A glutamate at the end of a leucine-rich helix marked the site where this nanobody met its target, an ArsR-family transcriptional regulator from Nocardiopsis. All structures and binding outcomes described here were estimated by computation, and none has been measured.

Target sequence: MLTSEQRLSAIQRLGRALSDPTRCRLLLALLEGPDYPAGLADRLGLTRQNVSNHLACLRDCGLVHTHARGRQVSYELVDDSLAHALEDLLQVVWGTTQPHETLTPSGEQSRAV

Starting nanobody: QVQLQESGGGLVQAGGSLRLSCTTSGLTSRILTMSWFRQAPGEEREFVGAISLLIENIDYADSVKGRFTISRDNAKNTFYLQMNSLKTEDTAVYYCAAKALARSRGDRFYVYWGQGTQVTVSS

Folding the sequences together gives this model.
């Protein structure tokens, strides 16, 4: 259905979206279900304006869509395939540096596994 | 896929404290949210609180804010509910629940439930 050029463009848009830590946190929050900008702002400790700006970017990248609920607009991931793709990315064992890996309080540094 | 077992329920006097535990096993790395619910006889199941495992925010029902604390011990695969300043209206069966993405078409989420543990608060 999509051309090779359109598929490459879609992957590139995903890459741009995922390059910002705030947009990543928003996508992970939406993995848990639909939510409103106010709720996302509260959960993430961000301003509503900041959240709304990033949600607009995610929508423009084709990763989220909106539903009107009266006077409010909820956001959700565009489909279940994206949700499963995001979950699978979280299960990846990366073979490169992991800058966000958290050391345990015990300080153990085993890399045998 | 995910198995949940609650423990720590019992009889406690009003104003007292109790800590509930929920031990998880199976495909625990795929859990998105861990929650506590409660149900008194003849009433609908009521949300108590939840932790988002991906963004680590914790949310509580208004009726328990300031009295209940959710925590987790990843090394023991155990999810806790610390209940302080207990009231007689906190009497219920408490359930832990785990939400994950559904694997079948038609549903986005699947919720695994424990068997429940009874908490009784006497005056």

Residues are numbered sequentially along each chain, without an antibody numbering scheme. The glutamate, target Glu32, touched all three binding loops at the start: binder Leu32 in CDR1 and Phe109 in CDR3 packed against it, Ser52 in CDR2 hydrogen-bonded to it, and Lys99 in CDR3 bonded to its backbone. CDR2 also reached target Arg43, while CDR1 and CDR3 met the helix carrying target His84, Glu87 and Gln91. Each round mutated the nanobody and was compared with the template, the best design up to that point.

## Round 1: S29A and L32P

Together, S29A and L32P in CDR1 were expected to hurt binding severely. Binder Ser29 had hydrogen-bonded to target Gln91, and binder Leu32 had rested on target Leu31 and Glu32. The variant could not be placed reliably on the target. Alanine lacks a hydroxyl and proline constrains the backbone, so either could have contributed.

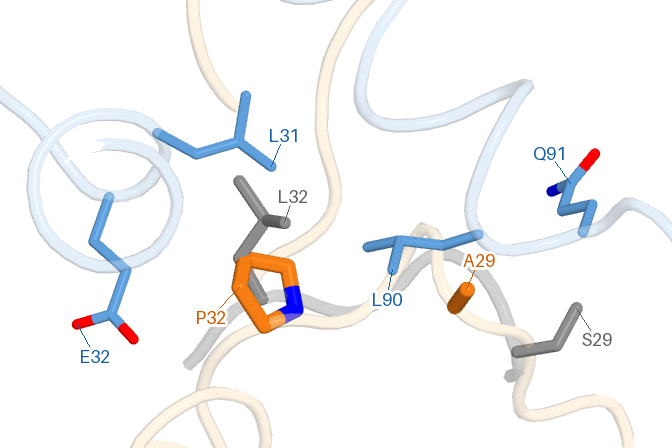
S29A and L32P near target Leu31, Glu32 and Gln91, with old side chains in gray, new ones in orange and target residues in blue. In every panel, a dashed line is a polar contact in that particular model; the text goes by what most predictions agree on, which may be fewer bonds.

## Round 2: N57D and F109W

N57D in CDR2 and F109W in CDR3 were expected to help, and both entered the template. Binder Asn57 had hydrogen-bonded to target Arg43, and the negatively charged aspartate formed a salt bridge there instead. Trp109 kept phenylalanine's packing on target Leu31, Glu32 and Gly33, extended it to Pro34, and hydrogen-bonded to the Leu31 backbone, which a phenyl ring cannot do. As the pose shifted, binder Arg108 left the backbone of target Leu30 for a salt bridge with Asp80. This round could not apportion the credit.

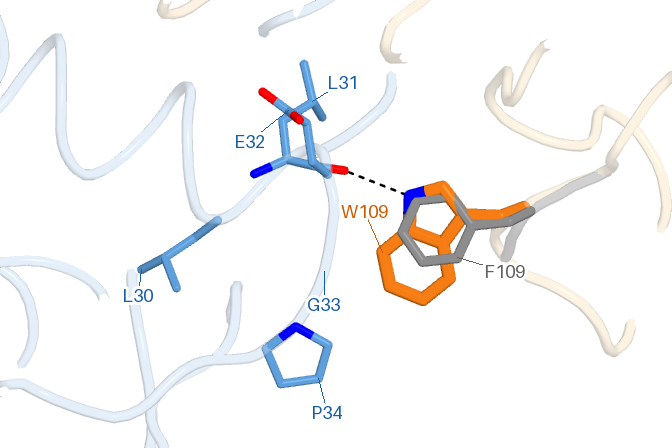
F109W beside target Leu30 through Pro34.

## Round 3: T33V and E56Y

Combining T33V in CDR1 with E56Y in CDR2 was expected to help, and both were carried forward. Binder Thr33 had hydrogen-bonded to target Glu32, whereas the similarly shaped but nonpolar valine packed against it. Position 56 made no lasting contact as either residue. The pose moved, and binder Arg108 gained packing on target Asp80. Removing a negative charge facing a fairly acidic site may have mattered, but the contacts did not settle the cause.

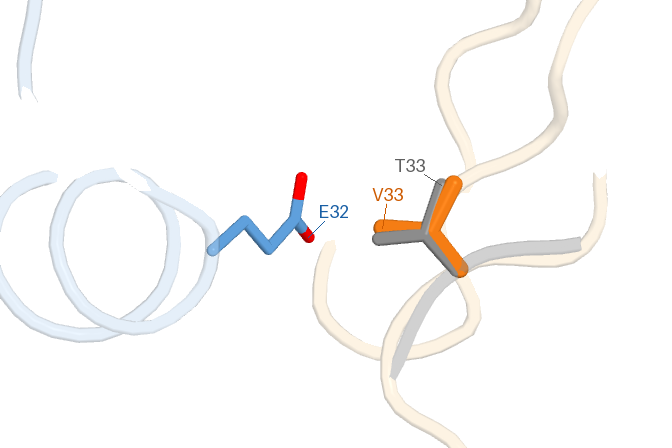
T33V at target Glu32, with the old binder laid onto the new pose.

## Round 4: R30S and S52N

The pair R30S and S52N was expected to hurt badly. In the template, Arg30 of CDR1 formed a salt bridge with target Glu87, and Ser52 of CDR2 hydrogen-bonded to target Glu32. No credible complex emerged for the variant. Serine cannot replace arginine's charge or reach, and asparagine may have been too bulky at 52, but the two effects were not separated.

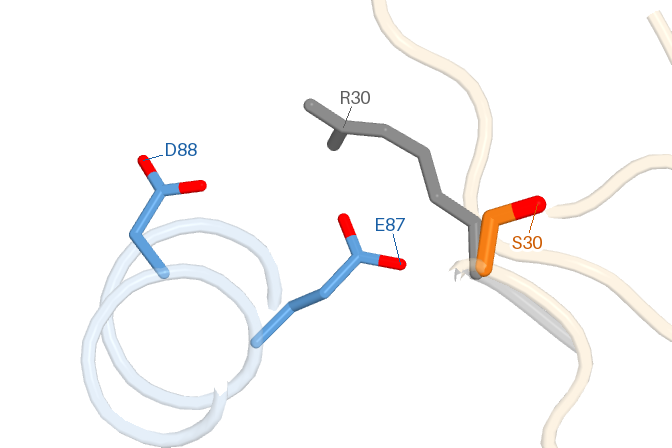
R30S near target Glu87 and Asp88, with the variant laid onto the earlier design's pose.

## Round 5: L54F and I58N

L54F and I58N, both in CDR2, were expected to hurt considerably. Binder Leu54 had packed on target Leu28 and Leu31, while phenylalanine met Leu28 and Leu90. Binder Ile58 had only grazed target Val113, and asparagine made no consistent contact. Binder Arg30 and Ile55 even gained packing, so the contacts explained the loss poorly. A rigid ring may have fitted awkwardly among the leucines, or Ile58 may have supported the nanobody's own structure.

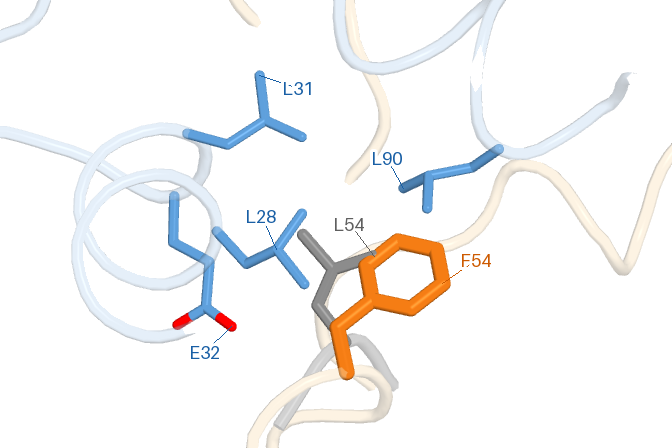
L54F among target Leu28, Leu31, Glu32 and Leu90.

## Round 6: R30G and R108W

R30G in CDR1 with R108W in CDR3 was expected to make little difference, so the template stood. Glycine gave up the salt bridge to target Glu87. Binder Arg108 had bonded to the backbone of target Leu77 and paired with Asp80, whereas tryptophan simply packed on Leu77, Asp79 and Asp80. Binder Arg103 lost its hold on target His84 and Glu87, but binder Arg105 and Gly106 found contacts around target Asp80 and Ser81. CDR3 apparently had more than one way to engage this edge.

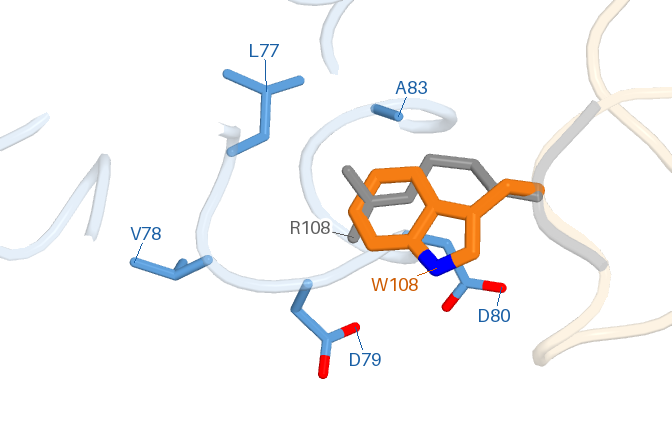
R108W beside target Leu77, Asp79 and Asp80.

## Round 7: S29R and I51Y

No appreciable change was expected from S29R in CDR1 and I51Y in CDR2, and neither was kept. Binder Arg29 preserved serine's backbone hydrogen bond to target Gln91 and added further bonding to that residue. Position 51 stayed clear of the target before and after. A bond made through the backbone can survive very different side chains, which may explain the tolerance at 29.

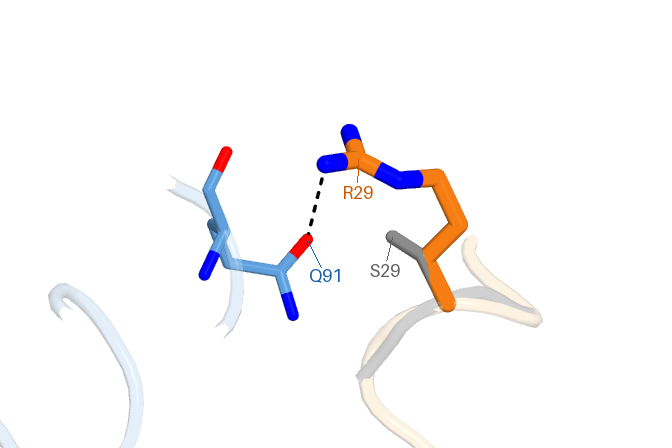
S29R next to target Gln91.

## Round 8: W109I

On its own, W109I in CDR3 was expected to hurt greatly. Binder Trp109 had covered target Leu31 through Pro34 and bonded to the Leu31 backbone. With isoleucine, the prediction gave no dependable pose. Since phenylalanine had also supported a complex, the likeliest missing feature was a broad aromatic face, which can lie against the exposed backbone around target Gly33 as a branched chain cannot.

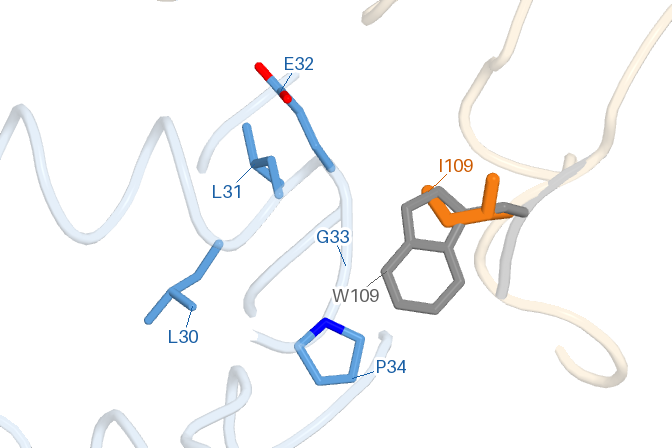
W109I beside target Leu30 through Pro34.

## Round 9: I51T and Y56F

The CDR2 mutations I51T and Y56F were expected neither to help nor to hurt, and were set aside. Neither position held a stable contact with the target in either design. The pose moved and binder Arg30 gained packing on target Gln91, with no net benefit. The hydroxyl of binder Tyr56 therefore seemed dispensable.

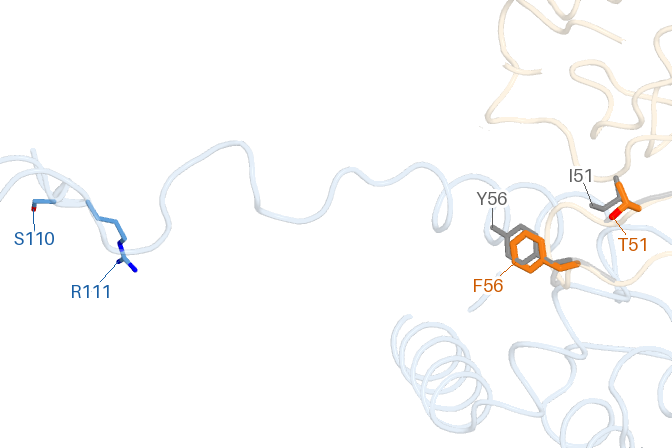
Y56F and I51T, with target Ser110 and Arg111.

## Round 10: S29N

S29N in CDR1 was expected to leave binding much as it was, and the template kept serine. In a shifted pose, asparagine retained the backbone bond to target Gln91 and hydrogen-bonded to it further. As with arginine, the added polar contact brought no evident gain, perhaps because it merely replaced bonds to water.

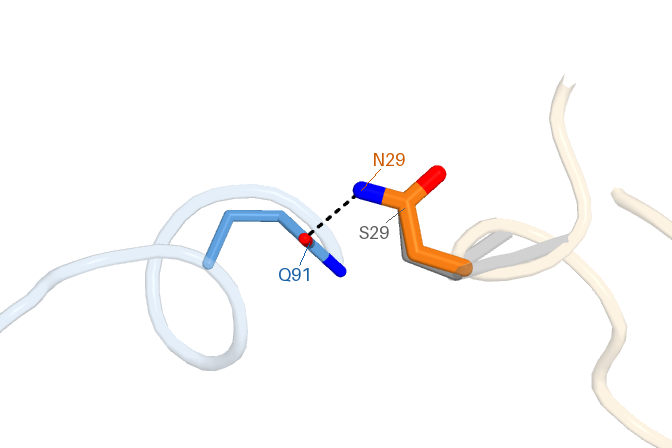
S29N next to target Gln91.

## Round 11: L101R and A102V

Changing adjacent CDR3 residues with L101R and A102V was expected to hurt. Binder Leu101 had packed on target Leu31, Ala83, His84 and Glu87. Arginine formed salt bridges with Asp80 and Glu87 but kept only the Glu87 packing, and Val102 lost alanine's backbone bond to His84. The pose shifted, and binder Arg103 lost its own salt bridge to target Glu87. The new charge pairs apparently did not make up for the close fit they displaced.

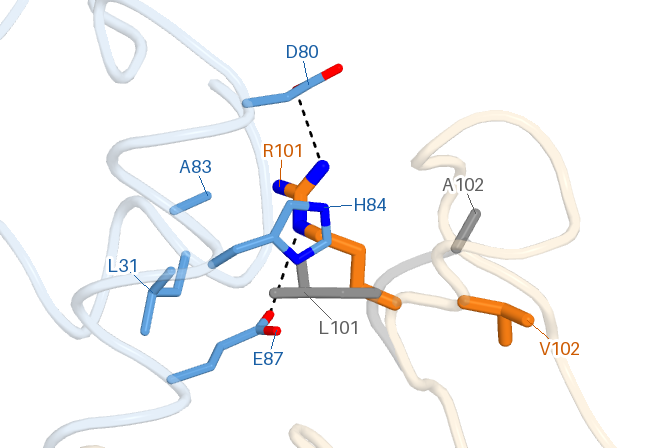
L101R and A102V near target Leu31, Asp80, Ala83, His84 and Glu87.

## Round 12: D57N

Reverting CDR2 with D57N was expected to hurt. Binder Asn57 still packed on target Arg43, but the salt bridge was gone, and new packing by binder Leu54 and Ile55 did not compensate. Because the two side chains are nearly the same size, this single mutation pointed to the negative charge as the useful feature.

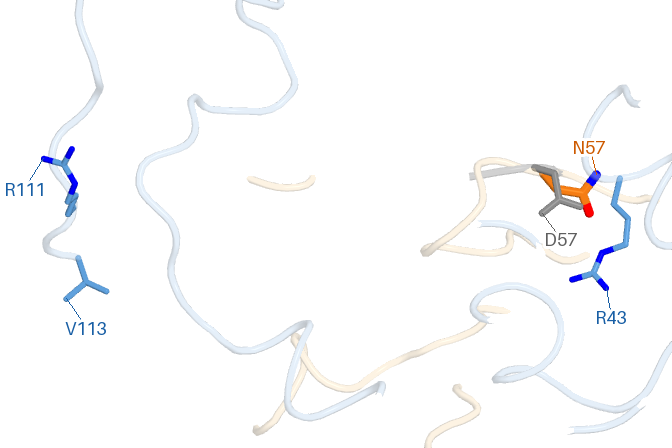
D57N with target Arg43, Arg111 and Val113.

## Round 13: L54M

L54M in CDR2 was expected to help, and the variant became the template. Where leucine had touched target Leu28 and Leu31, methionine packed on Leu28, Glu32 and Leu90. The pose adjusted, bringing binder Ile55 against target Arg25 and Ala29, while binder Leu101 left target Leu31 and Trp109 left Pro34. Phenylalanine had also reached Leu90, so that contact alone was an unlikely explanation. Methionine's flexible, unbranched chain may have let the whole loop settle better.

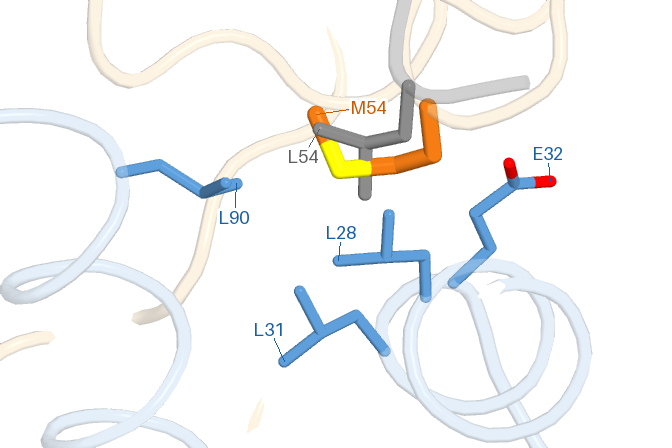
L54M among target Leu28, Leu31, Glu32 and Leu90.

## Round 14: R30K and L101F

R30K in CDR1 together with L101F in CDR3 was expected to hurt heavily. Binder Arg30 had packed on target Glu87 and formed salt bridges with Glu87 and Asp88, but lysine kept just the Glu87 bridge. In the altered pose, Phe101 touched target Leu31 and Glu87, giving up leucine's packing on Ala83 and His84. Both mutations thus loosened contact with the same target helix.

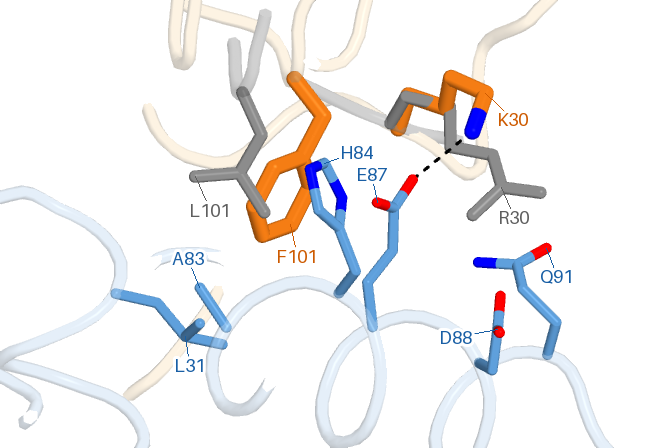
L101F and R30K near target Leu31, Ala83, His84, Glu87, Asp88 and Gln91.

## Round 15: L101F

Alone, L101F was expected to hurt, though less than the preceding pair. Phenylalanine again traded target Ala83 and His84 for Leu31, the pose moved, and binder Ala102 lost its backbone bond to His84. The ring was probably too bulky to let CDR3 sit close to this helix. The milder loss suggested that R30K had added to the damage in that combination.

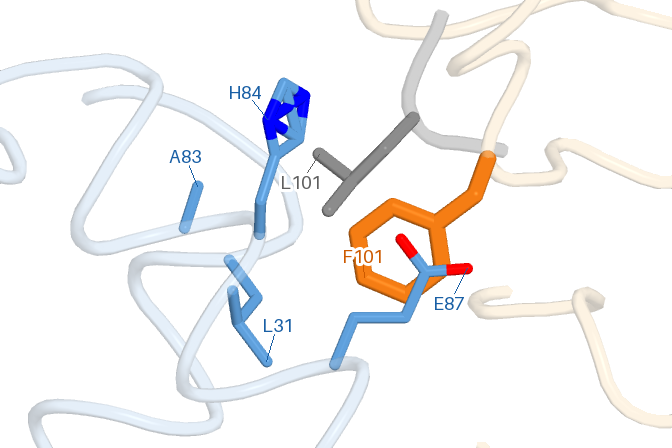
L101F among target Leu31, Ala83, His84 and Glu87.

## Round 16: R30L and R103Y

R30L in CDR1 and R103Y in CDR3 were expected to have little net effect, and were not adopted. Both binder arginines had formed salt bridges with target Glu87 and Asp88. After a shift in pose, Leu30 packed on Glu87, while Tyr103 packed on His84, as arginine had, and hydrogen-bonded to Glu87. Packing and a neutral hydrogen bond could apparently stand in for these charge pairs.

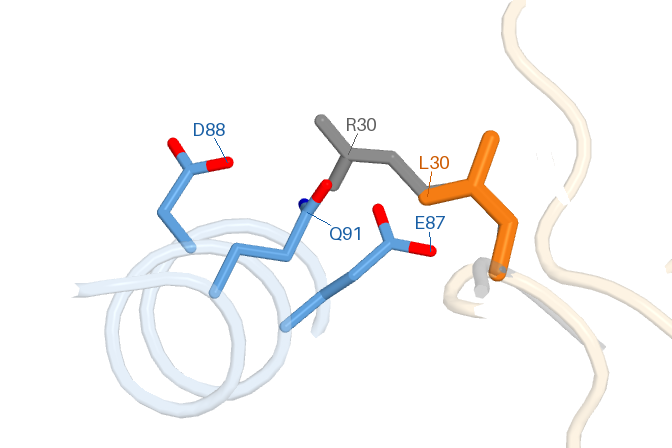
R30L near target Glu87, Asp88 and Gln91.

## Round 17: L32E

The CDR1 mutation L32E was expected to hurt sharply. Binder Leu32 had packed on target Leu31 and Glu32, and the variant yielded no trustworthy pose. A carboxylate here would have faced a nonpolar side chain and a like charge, both plausible penalties.

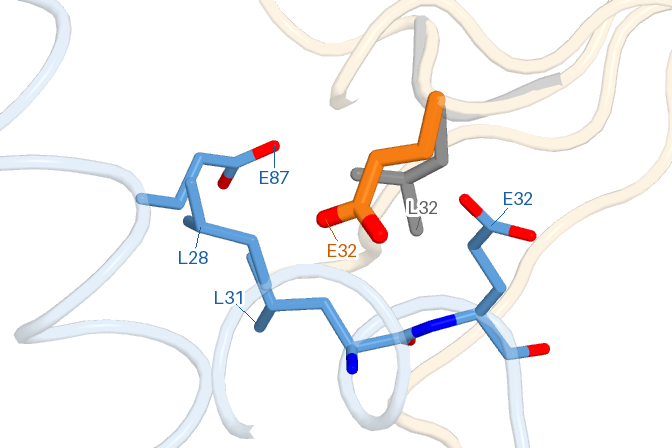
L32E near target Leu28, Leu31, Glu32 and Glu87, with the variant laid onto the earlier design's pose.

## Round 18: L32K

With the opposite charge, L32K was also expected to hurt severely. Again no convincing complex replaced the one in which leucine packed on target Leu31 and Glu32. Lysine could in principle have paired with a nearby glutamate, so repulsion could not explain both results. More likely, the position needed leucine's nonpolar shape and could not accommodate a buried charge.

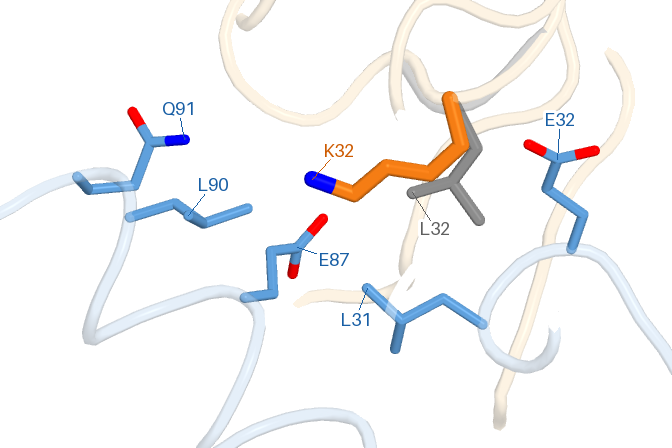
L32K near target Leu31, Glu32 and Glu87, with the variant laid onto the earlier design's pose.

## Round 19: S29N

Tried on the Met54 template, S29N was again expected to be roughly neutral, and serine stayed. The pose shifted, but asparagine reproduced serine's hydrogen bonding to target Gln91, including the backbone bond, and offered nothing new.

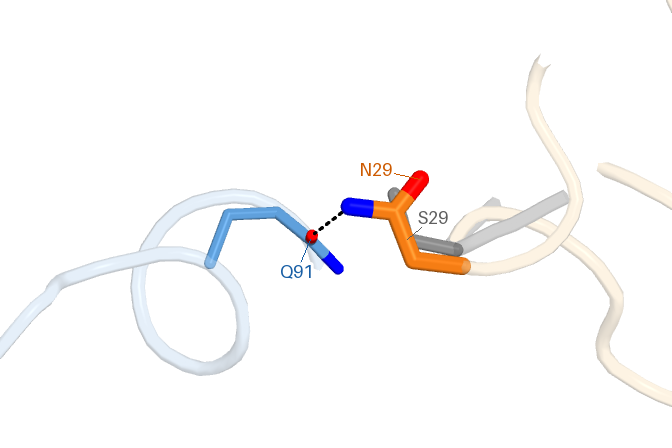
S29N beside target Gln91.

## What the predictions favored

The best design was the template from round 13, carrying T33V, L54M, E56Y, N57D and F109W. It was expected to bind far better than the starting nanobody, although confidence in its modelled interface was only moderate.

Final nanobody: QVQLQESGGGLVQAGGSLRLSCTTSGLTSRILVMSWFRQAPGEEREFVGAISLMIYDIDYADSVKGRFTISRDNAKNTFYLQMNSLKTEDTAVYYCAAKALARSRGDRWYVYWGQGTQVTVSS

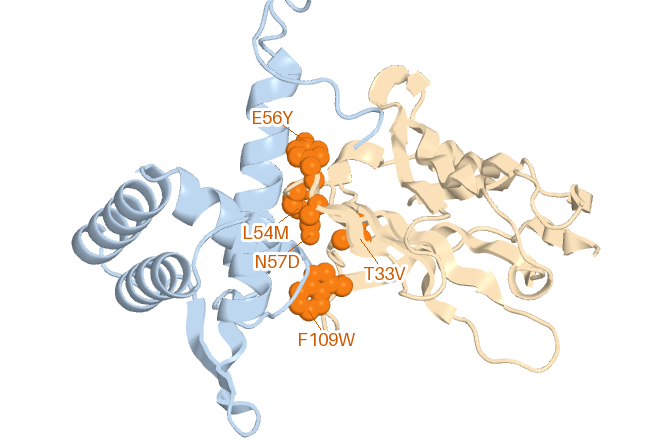
The whole final complex, with the target in pale blue, the binder in pale orange and side chains that differ from the start as orange spheres.

Above all, the predictions favored close coverage of target Leu31, Glu32 and Gly33, with leucine at binder position 32 and an aromatic ring, tryptophan in the best design, at 109. Around target Glu32, binder Val33 added packing, and Ser52 and Lys99 supplied hydrogen bonds, though none was tested alone. In CDR2, the preference was for flexible, nonpolar methionine at 54, against target Leu28 and Leu90, and a negative charge at 57, opposite target Arg43. The helix bearing target Ala83, His84 and Glu87 was best met by binder Leu101, with the Ala102 backbone bonded to His84.

Binder positions 29, 51 and 56 tolerated the changes that did not accompany a mutation at 32, and the arginines at 30, 103 and 108 could be replaced in some combinations without predicted loss or gain. The changes to avoid were a charge at 32, isoleucine at 109, phenylalanine at 101 and a return to asparagine at 57. Proline at 32, asparagine at 52 or 58, phenylalanine at 54, serine or lysine at 30, arginine at 101 and valine at 102 remained suspect, having appeared only in pairs that were expected to hurt.